# Replacements in an antibody Fv against pyridoxamine 5'-phosphate oxidase

The starting design is an antibody Fv modelled against pyridoxamine 5'-phosphate oxidase from Sphingobacteriaceae, which it meets mainly through its VH loops.

Starting design: VH: QVQLVQSGAEMKKPGASVKVSCKASGYTFIAYLVHWVRQAPGQGLEWMGWILPENGKTNYAQKFQDWVTMTRDTSINTAYMELRLRSDDTAVYYCARLVVSYRKLDHSDWGQGTLVTVSS VL: DIQMTQSPSFLSASVGDRVTITCRASQGIDRYLAWYQQKPGKAPKLLIYAASSLERGVPSRFGGSGSGTEFTLTISSLQPEDFATYYCQQLNTLTPTFGPGTKVEIK

Target: MTATDKKSSIEKLSKLIDNVNVAMITTLKVNGEFYSRPMNTMDFDEDGNLFFFSDEHTPDVHDIKVNNRVSVTYTNPENNTYIALNGRLYLEQDQEKINQLWVPACKAWFPEGKTDPNLTLLKVEVLKAEYWDTAESDMVVMFNMLKAIVKGETYDQGEHKKITLKD

Structure prediction before any mutation:
């Protein structure tokens, strides 16, 4: 993938993420279980890094030290938008970045403000991305494909793309 | 598309309660505060409170603290505002998603409003 | 709670005029101020967020400025569809209070 293709892909992905905003973030615990939780996206930068605010207990630092691979998914069934990201998770000690990303509404989750001791900055370095971007639901797409097969027609199901951002 | 669809107009007597619903679609309901705002005829906008659907936490304006109850049902993406009515509570009641940017972009989405008329 | 005031309460103007509305907060609210337009019988519409950022789809004739306690909404060349009531709202706290509104009418 060329540098121009990578920049264009990040820009497309950024727009899709903006339309959904909330991710399910999944990490692997040392005991082999997956741990998933919903999180608001605070930023997706031009280098392909996602940023989130999380409480200090999730994810556990010991789990991340053993395996920092992470799955990040965005789902909006109403506009048939699905994004699957594979990356590396870092727990950041960057108070300046927290201050840049902070908005007052965050106090509903972090009552002590941008220095709340429970506040942790999560950075996800996106390695690979796959997305589906169409106006139709999966059920509508499936029904239309079955109908087209019966009549000998074809169905265009919108954009599906796999992107590798880092090797 | 983000939509907030509210229940229909109500006519009530003083001392009765009203429960207005607000059904959300097009966004992740649990991730954003739902605000309730009212507007009496010919008057300005008055913030009543918010609910965080994720856990049901509420914050009410002091004026409404003893009179309003905000709840939600996350299984149907619906917020509720229940108000014990007094004669001066005639107003249009709005639900709204009032977001001050997670990504330096802001959104504000409003329901269509619910007229509650209080008459003796 | 933070008290919000607006001036003027009422404004009469002609199409093409430059209109300026001021909003004042009783305490510093940084840049966390929004401006709304409301027409009769309709819900408010967001124009400006974070004091100066234009909401998507809002015409460029609308502008916002200010920080701290003093804020301004400007309409550089008033259009017929701009006759409405305008509200500011602070979002610096978890009790996001509104200004009393400024009604803009045709002269």
């Amino acid at each position: 993938m060329t540098a121009t293709d990578k920049k264009s892909s990040i820009e497309k992905l950024s727009k899709l993420i903006d339309n959904v905003n909330v991710a399910m973030i999944t990490t692997l615990k040392v005991n082999g279980e997956f741990y998933s939780r919903p999180m608001n996206t605070m930023d997706f930068d031009e280098d392909g890094n996602l940023f989130f605010f999380s409480d200090e207990h999730t994810p556990d630092v010991h789990d991340i030290k053993v395996n920092n691979r992470v799955s990040v998914t965005y789902t909006n069934p109403e506009n048939n938008t699905y994004i699957a990201l594979n990356g590396r998770l870092y727990l950041e000690q960057d108070q300046e970045k927290i201050n840049q990303l902070w908005v007052p509404a965050c106090k509903a989750w972090f009552p002590e403000g941008k220095t709340d001791p429970n506040l942790t900055l999560l950075k996800v370095e996106v390695l690979k991305a796959e997305y589906w971007d169409t106006a139709e639901s999966d059920m509508v797409v499936m029904f239309n494909m079955l109908k087209a097969i019966v009549k000998g027609e074809t169905y265009d199901q919108g954009e599906h793309k796999k992107i590798t951002l880092k090797d | 598309q983000v939509q907030l669809v509210q229940s229909g107009a109500e006519m009530k007597k003083p001392g009765a309660s009203v429960k207005v619903s607000c059904k959300a679609s097009g966004y992740t309901f649990i991730a954003y505060l739902v605000h309730w705002v009212r507007q009496a005829p010919g008057q300005g906008l008055e913030w009543m409170g918010w609910i965080l659907p994720e856990n049901g936490k509420t914050n009410y304006a002091q004026k409404f603290q003893d009179w309003v109850t905000m709840t939600r049902d996350t299984s149907i993406n619906t917020a509720y505002m229940e108000l014990r009515l007094r004669s001066d509570d005639t107003a249009v009641y709005y639900c709204a998603r009032l977001v001050v940017s997670y990504r330096k972009l802001d959104h504000s989405d409003w329901g269509q409003g619910t007229l509650v008329t209080v008459s003796s | 709670d933070i008290q919000m005031t607006q001036s003027p309460s009422f404004l009469s103007a002609s199409v093409g005029d430059r209109v300026t509305i001021t909003c004042r907060a009783s305490q510093g609210i940084d840049r966390y101020l929004a401006w709304y337009q409301q027409k009769p019988g309709k819900a408010p519409k967001l124009l400006i967020y974070a004091a100066s950022s234009l909401e998507r789809g809002v015409p460029s004739r609308f502008g916002g400025s200010g920080s701290g306690t003093e804020f301004t909404l400007t309409i550089s060349s008033l259009q017929p569809e701009d006759f409405a009531t305008y509200y500011c709202q602070q979002l610096n706290t978890l009790t996001p209070t509104f200004g009393p509104g400024t009604k803009v009418e045709i002269k």

Numbering is sequential along each chain. CDR-H1 lies along target N21, V22, N40 and E78, while CDR-H3 reaches M42 and D43. CDR-H2 and the VL loops rest on the target's helical stretch from P104 to W109.

All structures and effects here come from computation, not experiment. Each step makes a replacement in the incumbent, the best design so far.

## VH Y102F

VH Y102, in CDR-H3, rests against target N40 and M42. Is phenylalanine here enhancing, neutral or detrimental for predicted affinity?

Neutral. The ring keeps M42 and loses N40, suggesting that the hydroxyl contributes little. The starting design remains the incumbent.

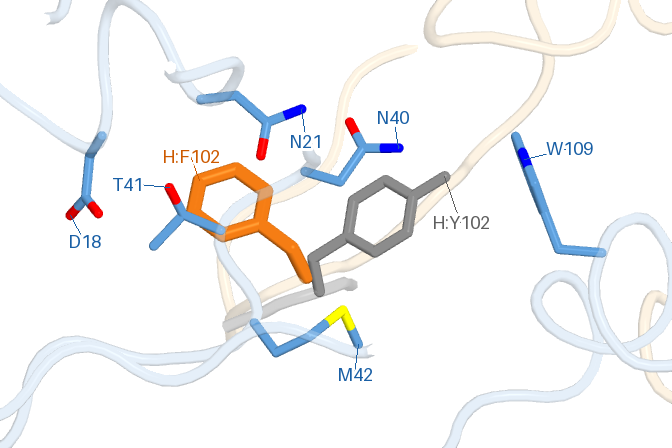
VH Y102F, with the old side chain gray, the new one orange, and target residues including N40 and M42 blue. Here and below, any dashes link polar atoms that lie close in one sampled model; the text follows the consensus of the predictions, so the two can differ.

## VH A31Y

The backbone of VH A31, in CDR-H1, hydrogen-bonds to target N40. Should the tyrosine variant be considered a downgrade?

Yes, a large predicted downgrade. The variant cannot be placed reliably, perhaps because a backbone this close to the target leaves no room for a ring.

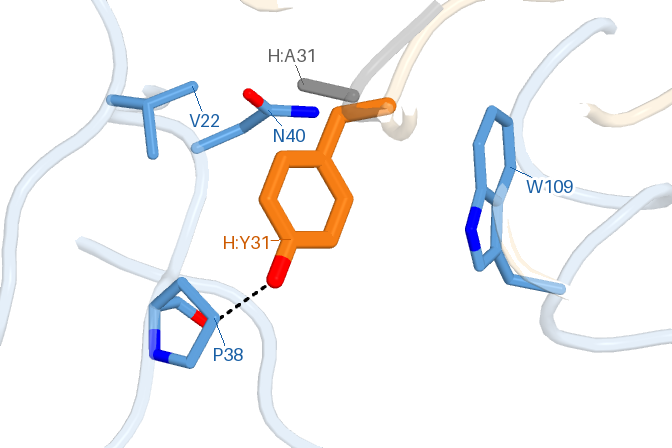
VH A31Y with target V22, P38, N40 and W109.

## VL N92V

VL N92, in CDR-L3, only grazes target P104. What does valine do to the modelled strength of the complex?

It weakens it. Valine grazes P104 just as lightly, so the contacts do not explain the loss.

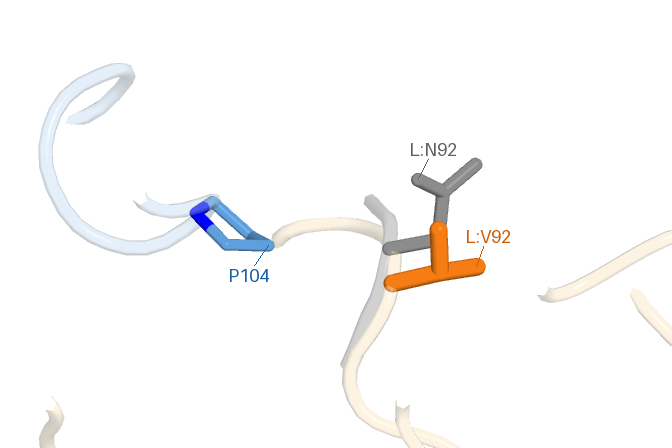
VL N92V with target P104.

## VH R103F

VH R103, in CDR-H3, lies against target D43. How would you classify the effect of phenylalanine on affinity?

It is predicted to be detrimental. The ring touches target T41 and M42 as well as D43, but this probably cannot make up for removing a positive charge beside an acid.

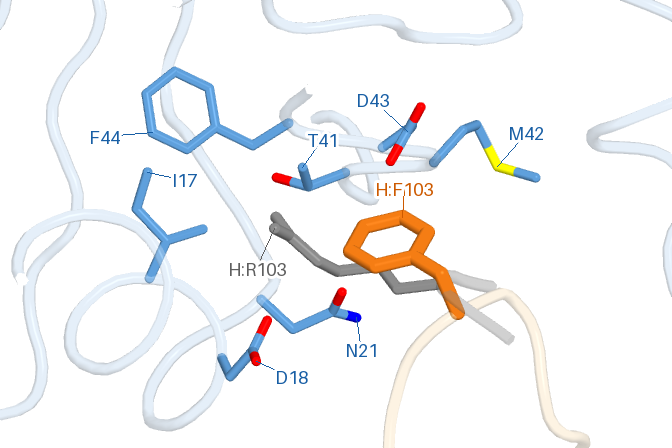
VH R103F with target T41, M42 and D43.

## VH L33D

VH L33, in CDR-H1, sits against target A108. Is aspartate a downgrade from the incumbent?

Yes, a severe one in the prediction, and no dependable binding arrangement emerges. Burying a carboxylate against alanine's methyl group would likely strip it of water without supplying a polar partner.

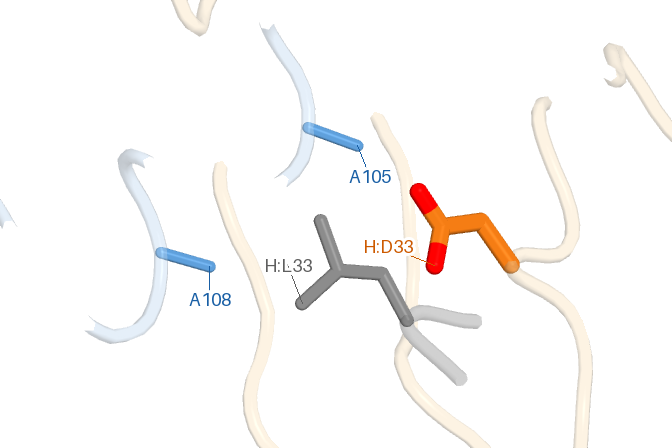
VH L33D with target A105 and A108.

## VL L94W

VL L94, in CDR-L3, leans on target K107. What does tryptophan do to the strength of the complex?

It is predicted to weaken it. Tryptophan touches target K107 and A108, while VH L33 gains target W109 and VL Y32 gains target V103. The bulky ring may fit awkwardly despite these added contacts.

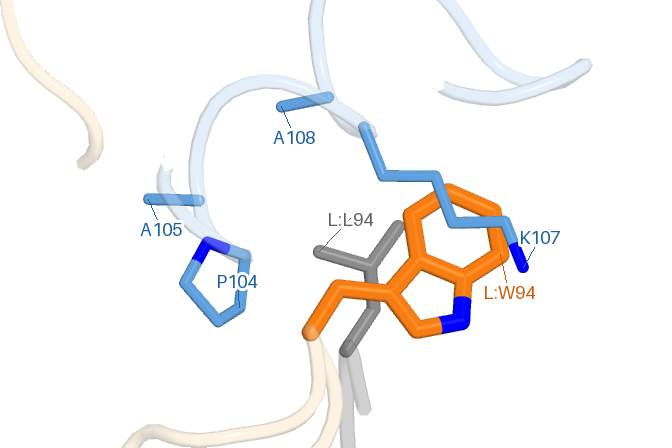
VL L94W with target P104, A105, K107 and A108.

## VL L94R

The same leucine, beside target K107, now becomes arginine. Is this enhancing, neutral or detrimental for computed affinity?

Strongly detrimental. The Fv's placement becomes uncertain, plausibly because a long, positive side chain is unwelcome next to a lysine.

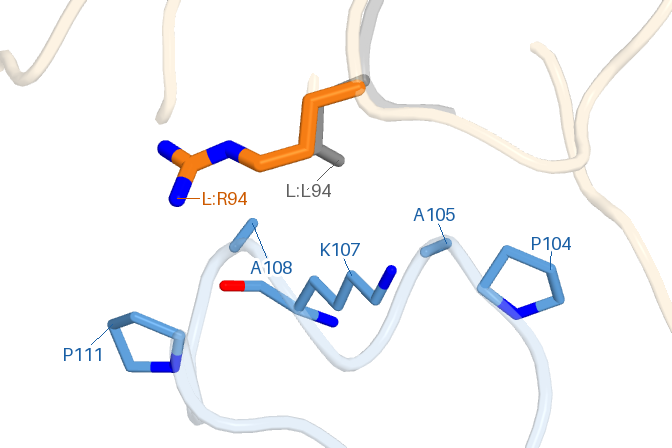
VL L94R, laid onto the earlier design's pose, with target K107, A108 and P111.

## VH R103M

Methionine replaces VH R103, the neighbour of target D43. Should this count as a downgrade?

Yes, a large predicted one, with no trustworthy docking. Methionine is long and flexible but uncharged, which again suggests that the charge matters.

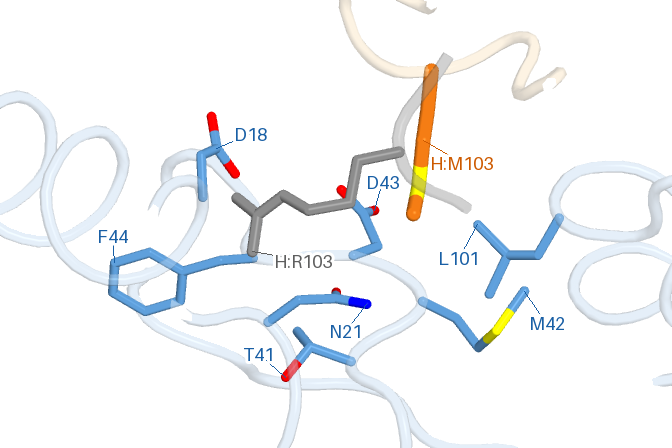
VH R103M with target M42, D43 and F44.

## VH T28G

VH T28, in CDR-H1, contacts target V22. How does glycine affect the modelled strength of the complex?

It lowers it. Glycine only brushes target V20 and V22, although VH Y32 gains packing against target N21. Lost side-chain contact and a looser loop are both plausible causes.

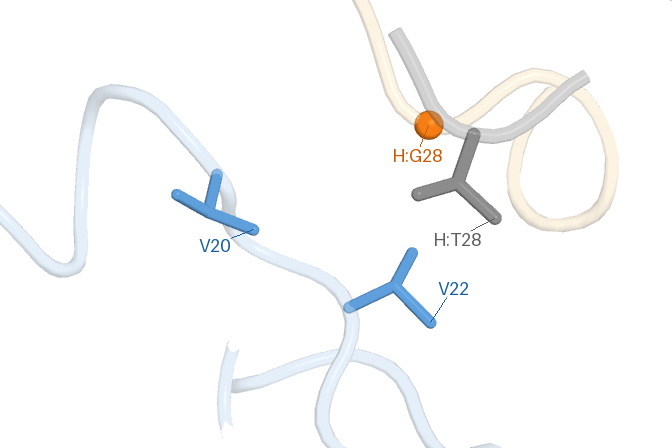
VH T28G with target V20 and V22.

## VH G26Y

VH G26, in CDR-H1, hydrogen-bonds through its backbone to target E78. Is tyrosine enhancing, neutral or detrimental?

Neutral for predicted affinity, so it is not kept. The bond persists and the ring settles against E78, where extra packing seems to be worth little.

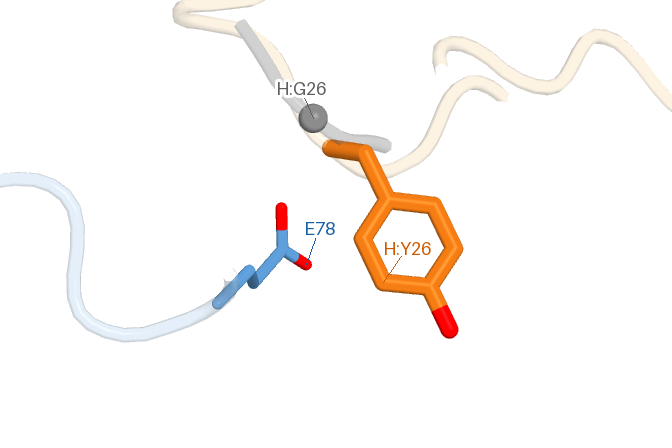
VH G26Y with target E78.

## VH A31H

Histidine replaces VH A31, whose backbone bonds to target N40. Is this variant a downgrade?

Yes, the predicted drop is large, and the Fv finds no well-defined position. As with tyrosine, the side chain is probably too big for the space.

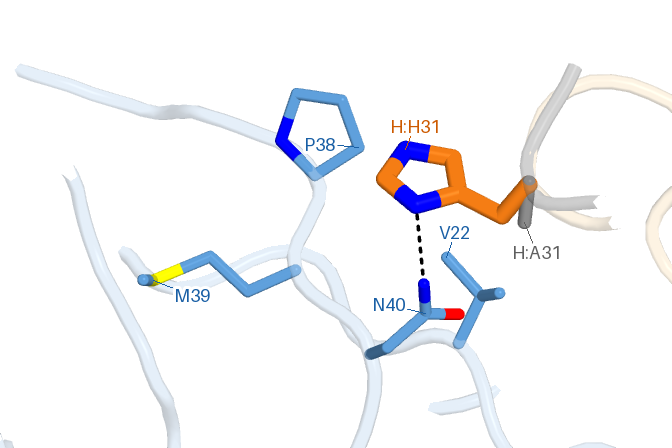
VH A31H with target V22, P38, M39 and N40.

## VH Y32S

VH Y32, in CDR-H1, hydrogen-bonds to target N21. What does serine do to the strength of the complex?

It is predicted to strengthen it, and this variant becomes the incumbent. Serine only skims target V22 and N40, but the Fv shifts. The VH V100 backbone now bonds to target N21, VH T28 reaches target P38, and VH L33 meets target W109, which loses its hydrogen bond with VH E54. Removing the ring may let the neighbouring residues seat better.

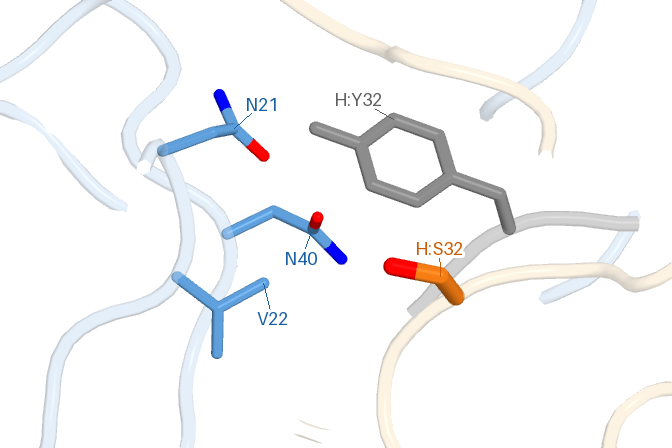
VH Y32S with target N21, V22 and N40.

## VH G26P

In the new incumbent, the VH G26 backbone hydrogen-bonds to target N76 and E78. Should proline be considered a downgrade?

No, it is a large predicted upgrade, and the incumbent becomes VH G26P/Y32S. Proline makes no lasting contact itself. However, framework VH Q3 gains target E78, VH Y27 gains target T75, and VH A31 takes over target P38 from VH T28. Proline's restricted backbone may hold the loop in a favorable shape.

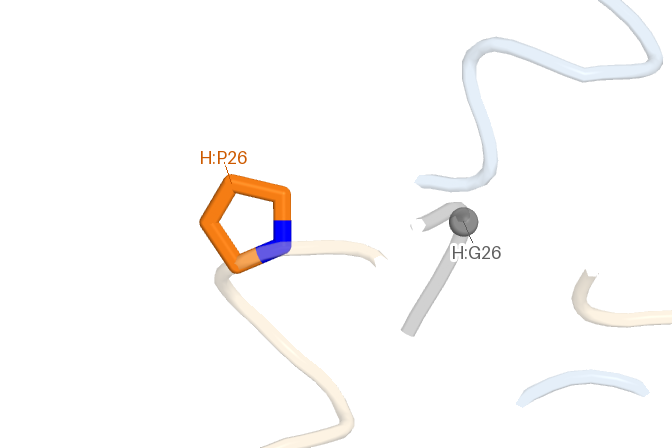
VH G26P, with the old binder laid onto the new pose and no target residue close enough to draw.

## VH V100H

VH V100, in CDR-H3, nestles against target A105 and W109 and bonds through its backbone to N21. How would you classify histidine's effect on predicted affinity?

Strongly detrimental. The Fv shifts and histidine retains only A105. The contacts of VH Q3, A31 and S101 with target E78, P38 and M42, respectively, disappear. Hydrogen bonds form from VH E54 to target W109 and from VL R56 to target N19, but do not compensate. The larger, polar ring probably disrupts a snug hydrophobic fit.

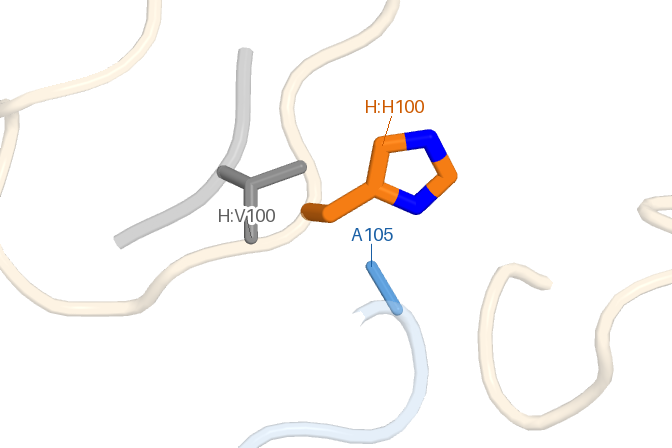
VH V100H with target A105, the old binder laid onto the new pose.

## VH L98I

VH L98, in CDR-H3, has only marginal contact with target A105. Is isoleucine a downgrade from the incumbent?

Yes, a predicted downgrade. Its own contact stays marginal, but the VH Q3 and A31 contacts just described are lost, as is the bond from VH V100 to target N21. VH P26 gains target E78, and the same VH E54 and VL R56 bonds appear. Branching nearer the backbone may reshape the loop.

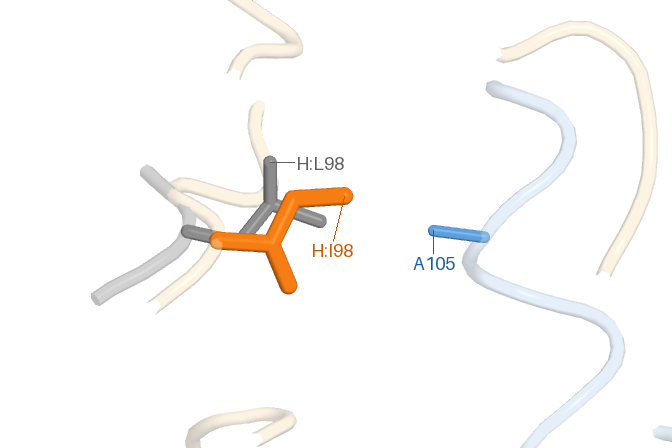
VH L98I with target A105.

## VH Y27R

VH Y27, in CDR-H1, lies on target M24 and T75. What does arginine do to the computed strength of the complex?

Nothing notable, so the incumbent stands. Arginine bonds to the backbone of target V20 and touches N76. VH P26 gains target P77, VH A31 gains target M39, and VH E54 bonds to target W109. These gains appear to balance the lost aromatic packing.

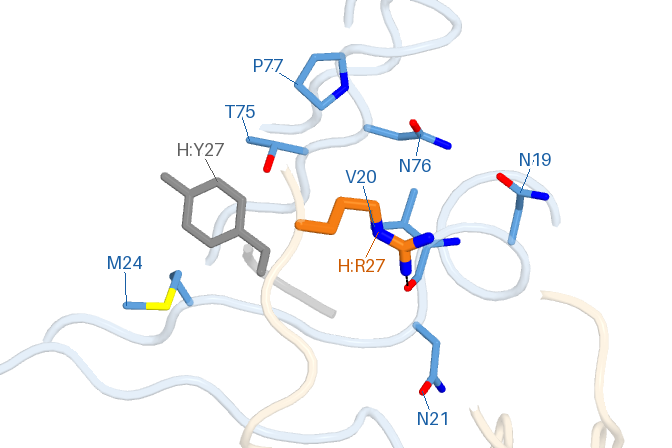
VH Y27R with target V20, M24, T75 and N76.

## VH G26P/Y32S

The best design overall carries VH G26P/Y32S. It is predicted to bind far better than the start, with a confidently modelled interface.

Final design: VH: QVQLVQSGAEMKKPGASVKVSCKASPYTFIASLVHWVRQAPGQGLEWMGWILPENGKTNYAQKFQDWVTMTRDTSINTAYMELRLRSDDTAVYYCARLVVSYRKLDHSDWGQGTLVTVSS VL: DIQMTQSPSFLSASVGDRVTITCRASQGIDRYLAWYQQKPGKAPKLLIYAASSLERGVPSRFGGSGSGTEFTLTISSLQPEDFATYYCQQLNTLTPTFGPGTKVEIK

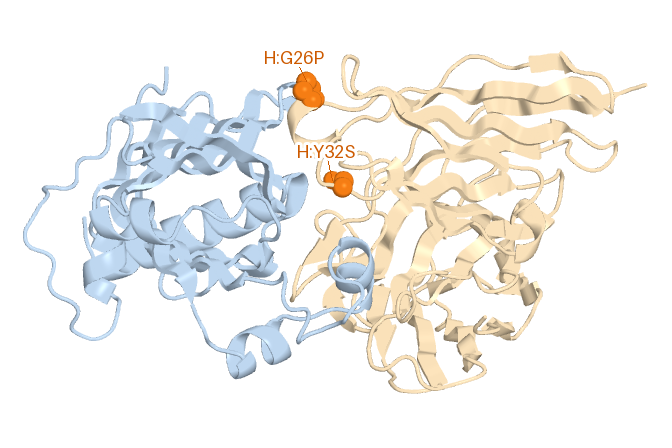
The whole final complex, with the target pale blue, the binder pale orange and the VH G26P/Y32S side chains as orange spheres.

## What this target wants

The predictions favor hydrophobic cover for the target's P104–W109 stretch, supplied by VH L33, W50, L52 and V100 and by VL Y32 and L94. They favor arginine at VH 103, which forms a salt bridge with target D43 in the final model. Beside it, tyrosine and phenylalanine serve about equally at VH 102, against target M42.

In CDR-H1, they favor proline at VH 26 and serine at 32, apparently for how these seat their neighbours. Threonine at VH 28 and a small alanine at 31 suit the surface around target V22, while VH 27 accepts tyrosine or arginine.

They argue against rings at VH 31 and 100, an acid at VH 33, tryptophan or arginine at VL 94, glycine at VH 28, and loss of the charge at VH 103. VH L98 and VL N92 also look worth keeping, although they hardly meet the target.